A cysteine in a loop, flanked by an asparagine and an aspartate, is the landmark of this site on YffB, a protein from Pseudomonadota. Several arginines and lysines lie around it.

Target sequence: MIKLVGLKNCDTCRKAKKWLEAEGFTYAFHDVRGDGLSAEDVSGWAAKLGWEALLNHRGTTWRGLSEEQKADVDEAKAIALIVESPALMKRPVFVSGNEVILGFKQDQMDALHALK

Starting sequence of the 93-residue minibinder: MKRYELTLRGKRKNEDGEPYIKIKLKAYDENGKLDEDMTDEFTAYEESYEDDLNNYFGDMDPEAYMEIADIIEAHFKDPEFDADSEVTYNIYV

Modelled complex:
């Protein structure tokens, strides 16, 4: 069972969902805007992946932050920003047991296949 | 000079009434060779396409990324760009 964490209308998440179905994975989708995103979950993923990898900077949501919010970002600040504005988190995040996989390109598809 | 070829294909709404534009992006290096990692189809939803574009194509040249985002925005705002419309842009960096 794979937990697929992301945003309902994010194209990358839609690609991942379609691929998981086509490859026969059992999964549950967690829509972070509908179902929420806890600081505990984000903190755990940041510990495994690195907070810098998890932060979706540059887009509309990031550019809308104040200069103070963007300044001197560390792990704790990144986690708080992501929990407050989930579009700041890179997605999808795949969770299977203790494994956490971020993104959906060939490397991530290979990593997911290795879990089969 | 690197080149991005951006094709926008039809402005439509999903079952929930959410507007989107289907795009095809082709990226070419300075020798005209296709960069397959930066070449893909992508569904751009009006509410979130810039964050989603950055999420998927995060390694794209910043100037190209901003121009692509601006082009998509302009076509969401264009009432004459409809479900049967198609347009292609070349972006050089």
């Amino acid at each position: 069972m794979i937990k697929l964490v992301g945003l309902k209308n994010c194209d990358t998440c839609r690609k991942a969902k379609k691929w998981l179905e086509a490859e026969g994975f059992t999964y549950a989708f967690h829509d972070v805007r509908g179902d929420g995103l806890s600081a505990e979950d984000v903190s755990g993923w940041a510990a495994k992946l690195g907070w810098e990898a998890l932060l979706n900077h540059r887009g509309t949501t990031w550019r809308g932050l104040s200069e103070e919010q963007k300044a001197d970002v560390d792990e704790a600040k990144a986690i708080a920003l992501i929990v407050e504005s989930p579009a700041l988190m890179k997605r999808p995040v795949f969770v299977s047991g203790n494994e956490v996989i971020l993104g959906f390109k060939q490397d991530q598809m290979d990593a997911l296949h290795a879990l089969k | 000079m690197k080149r991005y070829e951006l094709t926008l294909r039809g402005k439509r709404k999903n079952e929930d009434g959410e507007p989107y534009i289907k795009i095809k992006l082709k990226a070419y290096d300075e020798n005209g060779k296709l960069d397959e990692d930066m070449t893909d189809e992508f569904t751009a939803y009006e509410e979130s396409y810039e964050d989603d574009l950055n999420n998927y194509f995060g390694d794209m040249d910043p100037e190209a990324y901003m121009e692509i985002a601006d082009i998509i925005e302009a076509h969401f705002k264009d009432p004459e760009f409809d479900a049967d419309s198609e347009v292609t842009y070349n972006i050089y960096v």

All structures here are computed, and every effect comes from comparing predicted interfaces, with nothing measured. Each step makes one substitution in the parent, the best binder so far.

## Step 1: E47D

Would E47D make the binder better?

Result: Probably not; predicted binding looks unchanged. Glu47, in a binder loop, only grazes the target's Asn9. Aspartate keeps the charge on a shorter side chain and makes no lasting contact, so there seems little to lose in this parent. Glu47 stays.

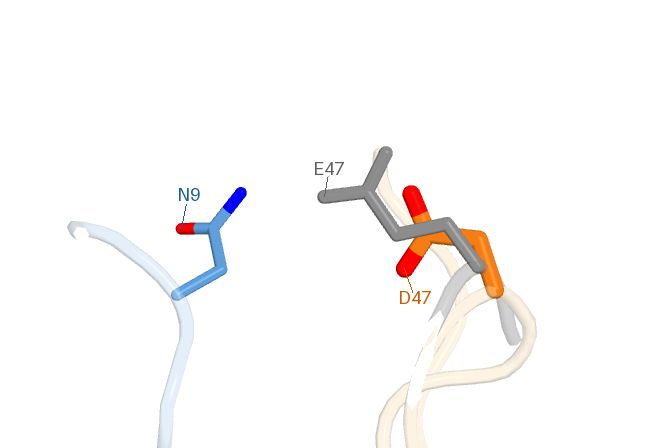
E47D near the target's Asn9, with the old side chain gray, the new one orange and target residues blue. These views use one predicted model apiece and draw its polar contacts as dashes; the text follows the consensus of the predictions, so the two can differ.

## Step 2: D51F

Is the D51F variant worth pursuing for binding?

Result: Not for binding, which is predicted to stay about level. In the binder's first helix, Asp51 hydrogen bonds to the target's Asn56, Thr60 and Thr61. Phenylalanine instead rests against the target's Ala87 and Arg91, and the binder's Glu50 loses its salt bridge to Arg63. New packing may offset the lost polar bonds. Asp51 is kept.

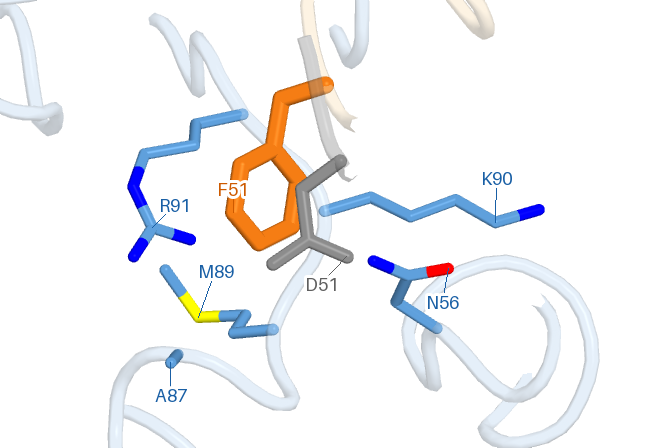
D51F, with the old binder laid onto the new pose, near the target's Asn56, Ala87 and Arg91.

## Step 3: E18I

Following E18I, how does the binder compare with the parent?

Result: It is predicted to bind better. On the binder's second strand, Glu18 hydrogen bonds to the target's Asn9, whereas isoleucine lies against that residue. The binder shifts on the target: its Asn14 and Asp16 now hydrogen bond to Asn9, and its Tyr45 meets Cys10, though some contacts elsewhere disappear. The gain may come from this resettling as much as from isoleucine itself. E18I is carried forward.

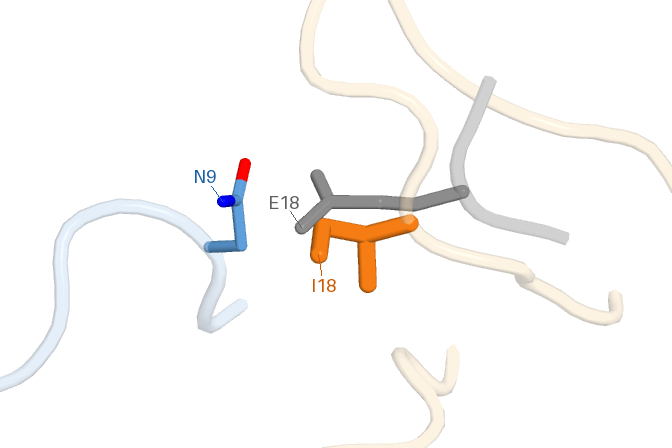
E18I beside the target's Asn9.

## Step 4: T39V

Would T39V make the binder better?

Result: Probably, yes; modelled binding improves. Neither threonine nor valine at this position on the binder's third strand keeps in touch with the target, so direct contacts do not explain the gain. Valine replaces a hydroxyl with a methyl group and suits strands well, which might steady the fold. Elsewhere, the binder's Asn54 gains a hydrogen bond to the target's Arg58, and its Tyr56 settles against Thr12. T39V joins the parent.

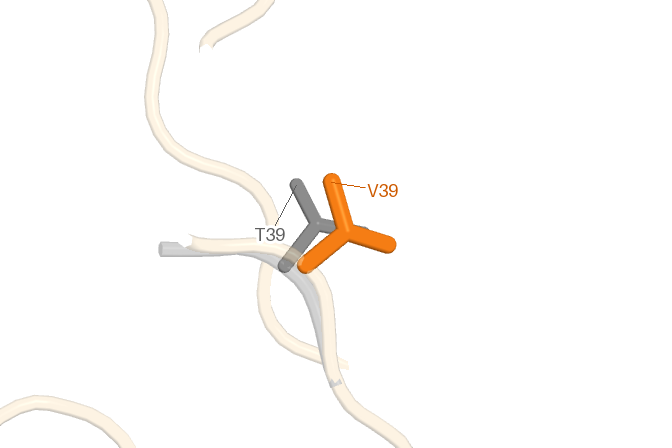
T39V, with no target residue close enough to be drawn.

## Step 5: N55H

Is the N55H variant worth pursuing for binding?

Result: No, it is predicted to bind far worse. Asn55, in the binder's first helix, sits against the target's Thr12 and Gly103 and hydrogen bonds to the backbone of Arg91 and Phe104. Histidine still touches Thr12 and Phe104 and makes a backbone bond with Lys105, but the original hydrogen bonds are gone. The bulkier ring probably cannot reproduce the fit of the small amide. Asn55 remains.

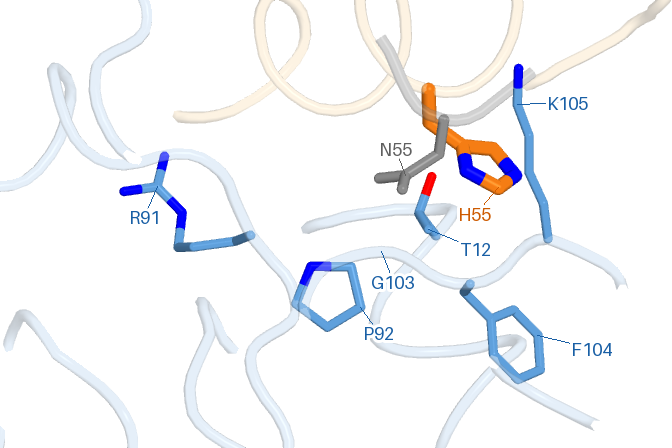
N55H among the target's Thr12, Arg91, Gly103, Phe104 and Lys105.

## Step 6: D52P

Following D52P, how does the binder compare with the parent?

Result: It is expected to bind worse. Asp52, in the binder's first helix, lies close to the like charge of the target's Asp11, but hydrogen bonds to both the side chain and backbone of Thr12. Proline hardly reaches either residue, and the binder's Tyr56 also loses its hold on Asp11, Thr12 and Lys15. Removing the repulsion apparently does not repay these losses, and proline may strain the helix. Asp52 stays.

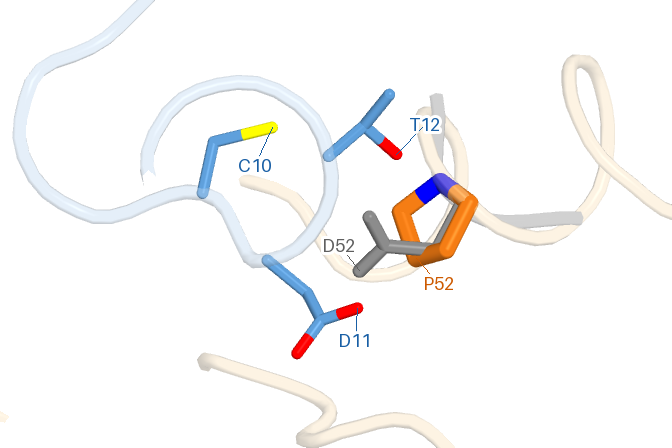
D52P next to the target's Cys10, Asp11 and Thr12.

## Step 7: D51P

Would D51P make the binder better?

Result: Probably not; the prediction is far worse. In the present parent, the binder's Asp51 forms a salt bridge with the target's Arg91 and hydrogen bonds to its backbone. With proline, the binder cannot be placed reliably, so no new contacts can be read. Since phenylalanine is tolerated in step 2, albeit in an earlier parent, proline's constraint on the helix may matter more than the lost charge. Asp51 is retained.

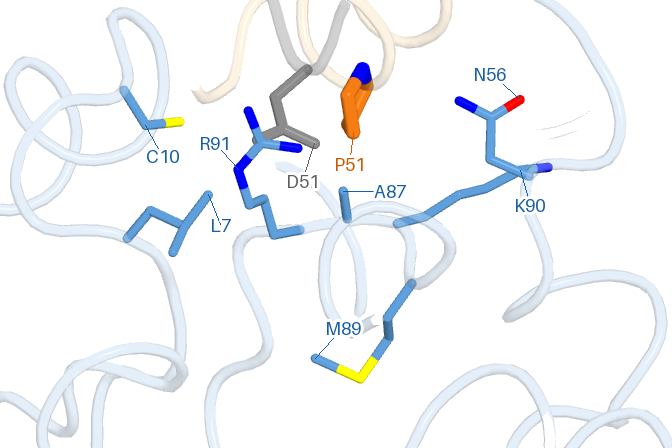
D51P near the target's Cys10, Asn56, Lys90 and Arg91.

## Step 8: Y45S

Is the Y45S variant worth pursuing for binding?

Result: No, its computed binding is far worse. From a binder loop, Tyr45 lies against the target's Asn9 and Cys10. Serine still touches Asn9 and adds a hydrogen bond to its backbone, but leaves Cys10, while the binder's Asn54 loses its bond to Arg58. A small hydroxyl seems a poor replacement for the ring's broad surface. The parent keeps Tyr45.

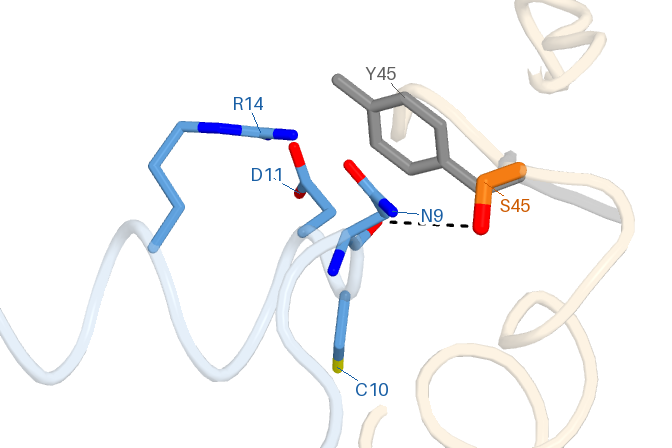
Y45S near the target's Asn9, Cys10, Asp11 and Arg14.

## Step 9: Y56D

Following Y56D, how does the binder compare with the parent?

Result: It is predicted to bind far worse. Tyr56, in the binder's first helix, hydrogen bonds to the target's Asp11 and Lys15 and leans on Thr12. The aspartate variant has no trustworthy modelled position on the target. One possible cause is the extra negative charge near the target's Asp11, where the binder already places Asp52. Tyr56 stays.

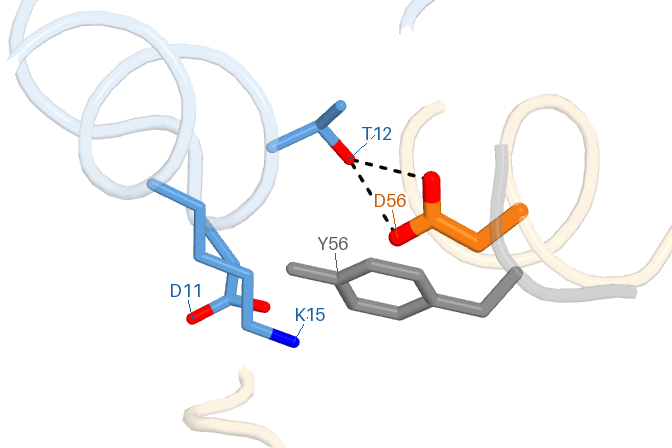
Y56D near the target's Asp11, Thr12 and Lys15.

## Step 10: E47T

Would E47T make the binder better?

Result: Probably not; it looks far worse in the model. In this parent, the binder's Glu47 forms a salt bridge with the target's Arg33. Threonine, short and neutral, only brushes Arg33 and Asn9, and the binder's Asn54 loses its bond to Arg58. The charge probably matters here. That fits step 1, where aspartate preserves the charge and the parent has no such bridge to lose. Glu47 is kept.

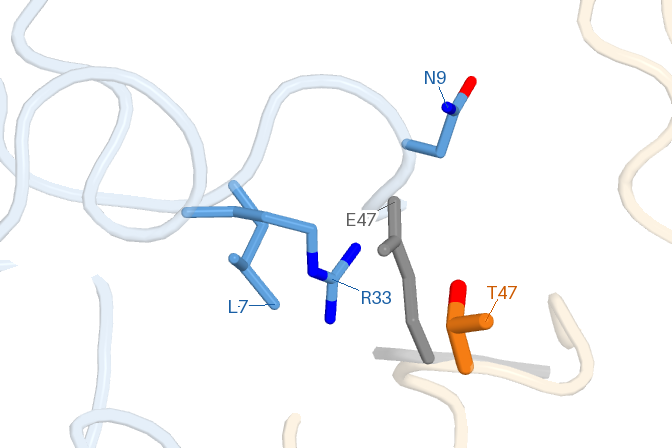
E47T near the target's Leu7, Asn9 and Arg33.

## Step 11: N54S

Is the N54S variant worth pursuing for binding?

Result: No, predicted binding falls sharply. Asn54, in the binder's first helix, hydrogen bonds to the target's Arg58. Serine makes only faint contact with the target's Asn56 and Arg58, probably because it is too short. The neighbouring binder residues loosen too: Asn55 and Tyr56 both leave Thr12, and Asn55 loses its bond to the backbone of Phe104. Asn54 remains.

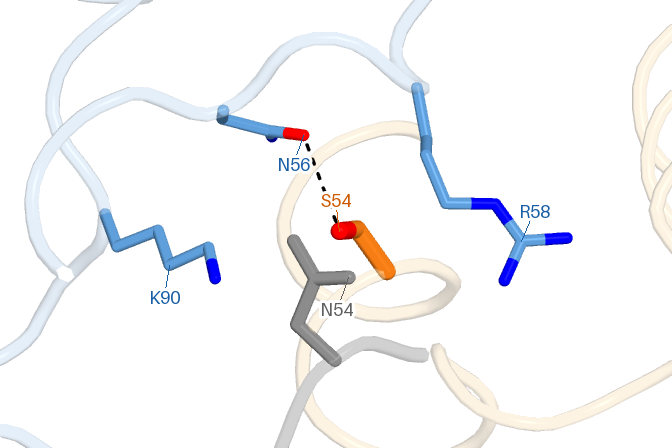
N54S beside the target's Asn56, Arg58 and Lys90.

## Step 12: D70N

Following D70N, how does the binder compare with the parent?

Result: It is modelled as binding worse. Asp70, in the binder's second helix, forms a salt bridge with the target's Arg63. Asparagine has nearly the same shape and still hydrogen bonds to Arg63, which suggests that the charge itself is useful. The binder's Asn54 also loses its bond to Arg58, which may contribute. Asp70 stays.

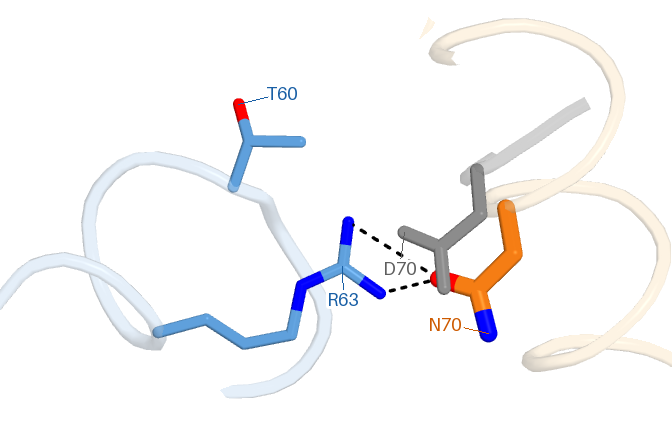
D70N near the target's Thr60 and Arg63.

## Step 13: Y56V

Would Y56V make the binder better?

Result: Probably not; predicted binding is about the same. Valine gives up the contacts that the binder's Tyr56 makes with the target's Asp11, Thr12 and Lys15, and only skims Lys105. New contacts may compensate, including the binder's Glu41 with Lys15 and its Thr43 with Asp11. The ring therefore appears dispensable, and the drop in step 9 more likely reflects aspartate than the absence of tyrosine. With no gain, Tyr56 is kept.

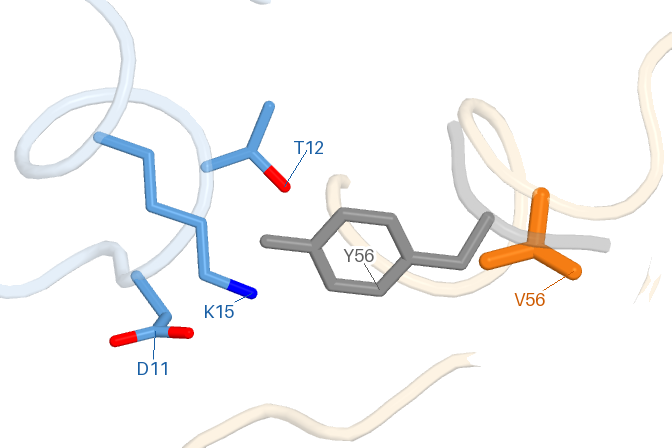
Y56V near the target's Asp11, Thr12 and Lys15.

## Step 14: N54P

Is the N54P variant worth pursuing for binding?

Result: No, it is expected to bind far worse. Proline cannot offer the hydrogen bond that the binder's Asn54 makes to the target's Arg58, and it may distort the first helix. The model finds no dependable arrangement for the complex. Together with serine in step 11, this suggests that the amide's reach and bonding matter. Asn54 is retained.

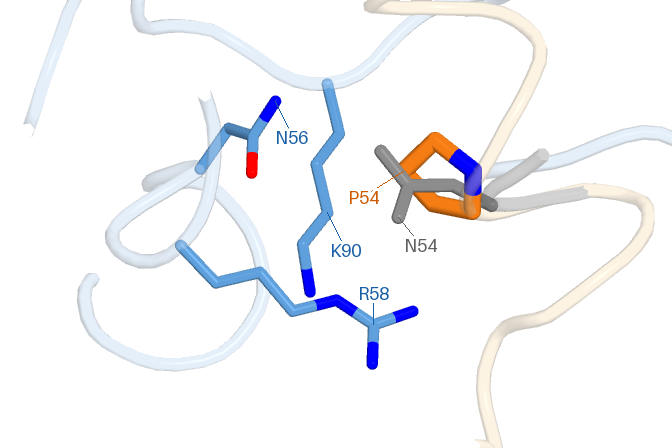
N54P, with the variant laid onto the earlier design's pose, near the target's Asn56, Arg58 and Lys90.

## Step 15: E73L

Following E73L, how does the binder compare with the parent?

Result: It is predicted to bind far better. In the binder's second helix, glutamate and leucine alike only graze the target's Thr60, so local contacts do not account for the gain. Leucine favors helices and removes a charge from an acidic binder, which might stabilize the fold. Elsewhere, the binder's Asp40 gains a salt bridge to the target's Lys15, and its Glu47 lies against Arg33, while its Tyr45 leaves Cys10. E73L is carried forward.

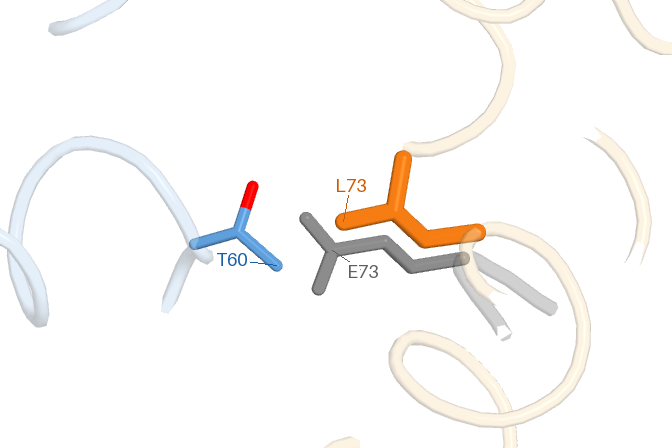
E73L near the target's Thr60.

## Step 16: Y45E

Would Y45E make the binder better?

Result: Probably not; computed binding is far worse. The binder's Tyr45 rests against the target's Asn9, whereas glutamate forms a salt bridge with Arg14. The binder's Asn14 and Ile18 also lose Asn9, and its Asp16 loses a salt bridge to Lys8. As with serine in step 8, a new polar bond apparently cannot replace the ring. Tyr45 stays.

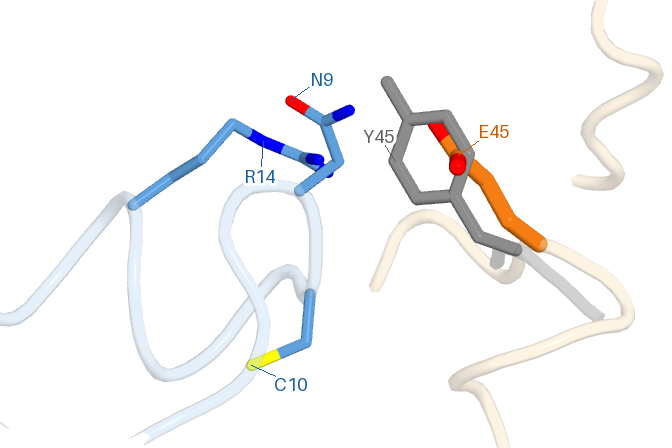
Y45E near the target's Asn9, Cys10 and Arg14.

## What this target wants

The best design combines E18I, T39V and E73L. It is predicted to bind far better than the starting design, with a confidently modelled interface.

Final sequence: MKRYELTLRGKRKNEDGIPYIKIKLKAYDENGKLDEDMVDEFTAYEESYEDDLNNYFGDMDPEAYMEIADIILAHFKDPEFDADSEVTYNIYV

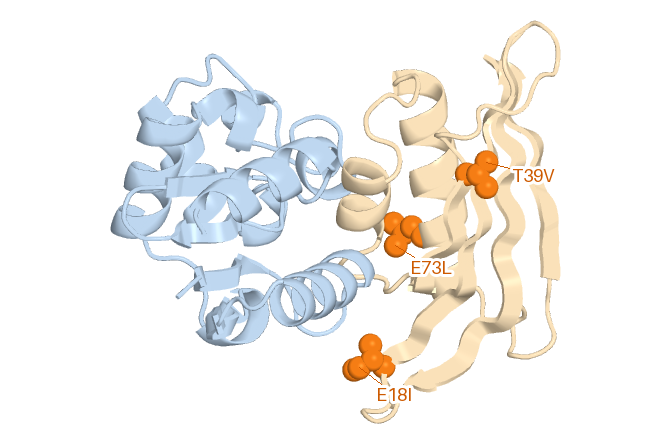
The whole final complex, with the target pale blue, the binder pale orange and side chains that differ from the start as orange spheres.

The predictions favor a binder whose first helix supplies precise polar contacts: Asp52 to the target's Thr12, Asn54 to Arg58, and Asn55 to the backbone of Arg91 and Phe104. Around the target's Asn9 they favor packing, from an aromatic ring at binder position 45 and isoleucine at 18. They also favor acidic side chains at binder positions 47 and 70, facing the target's Arg33 and Arg63.

Binder positions 51 and 56 look more flexible, tolerating phenylalanine and valine respectively in the parents tested. Valine at 39 and leucine at 73 improve predicted binding with little or no target contact, so positions beyond the main interface deserve attention.

The predictions disfavor proline at binder positions 51, 52 and 54, serine at 54, histidine at 55, aspartate at 56, and neutralizing the acids at 47 and 70. They also disfavor trading the ring of Tyr45 for a small or acidic side chain, even when that brings a new hydrogen bond or salt bridge.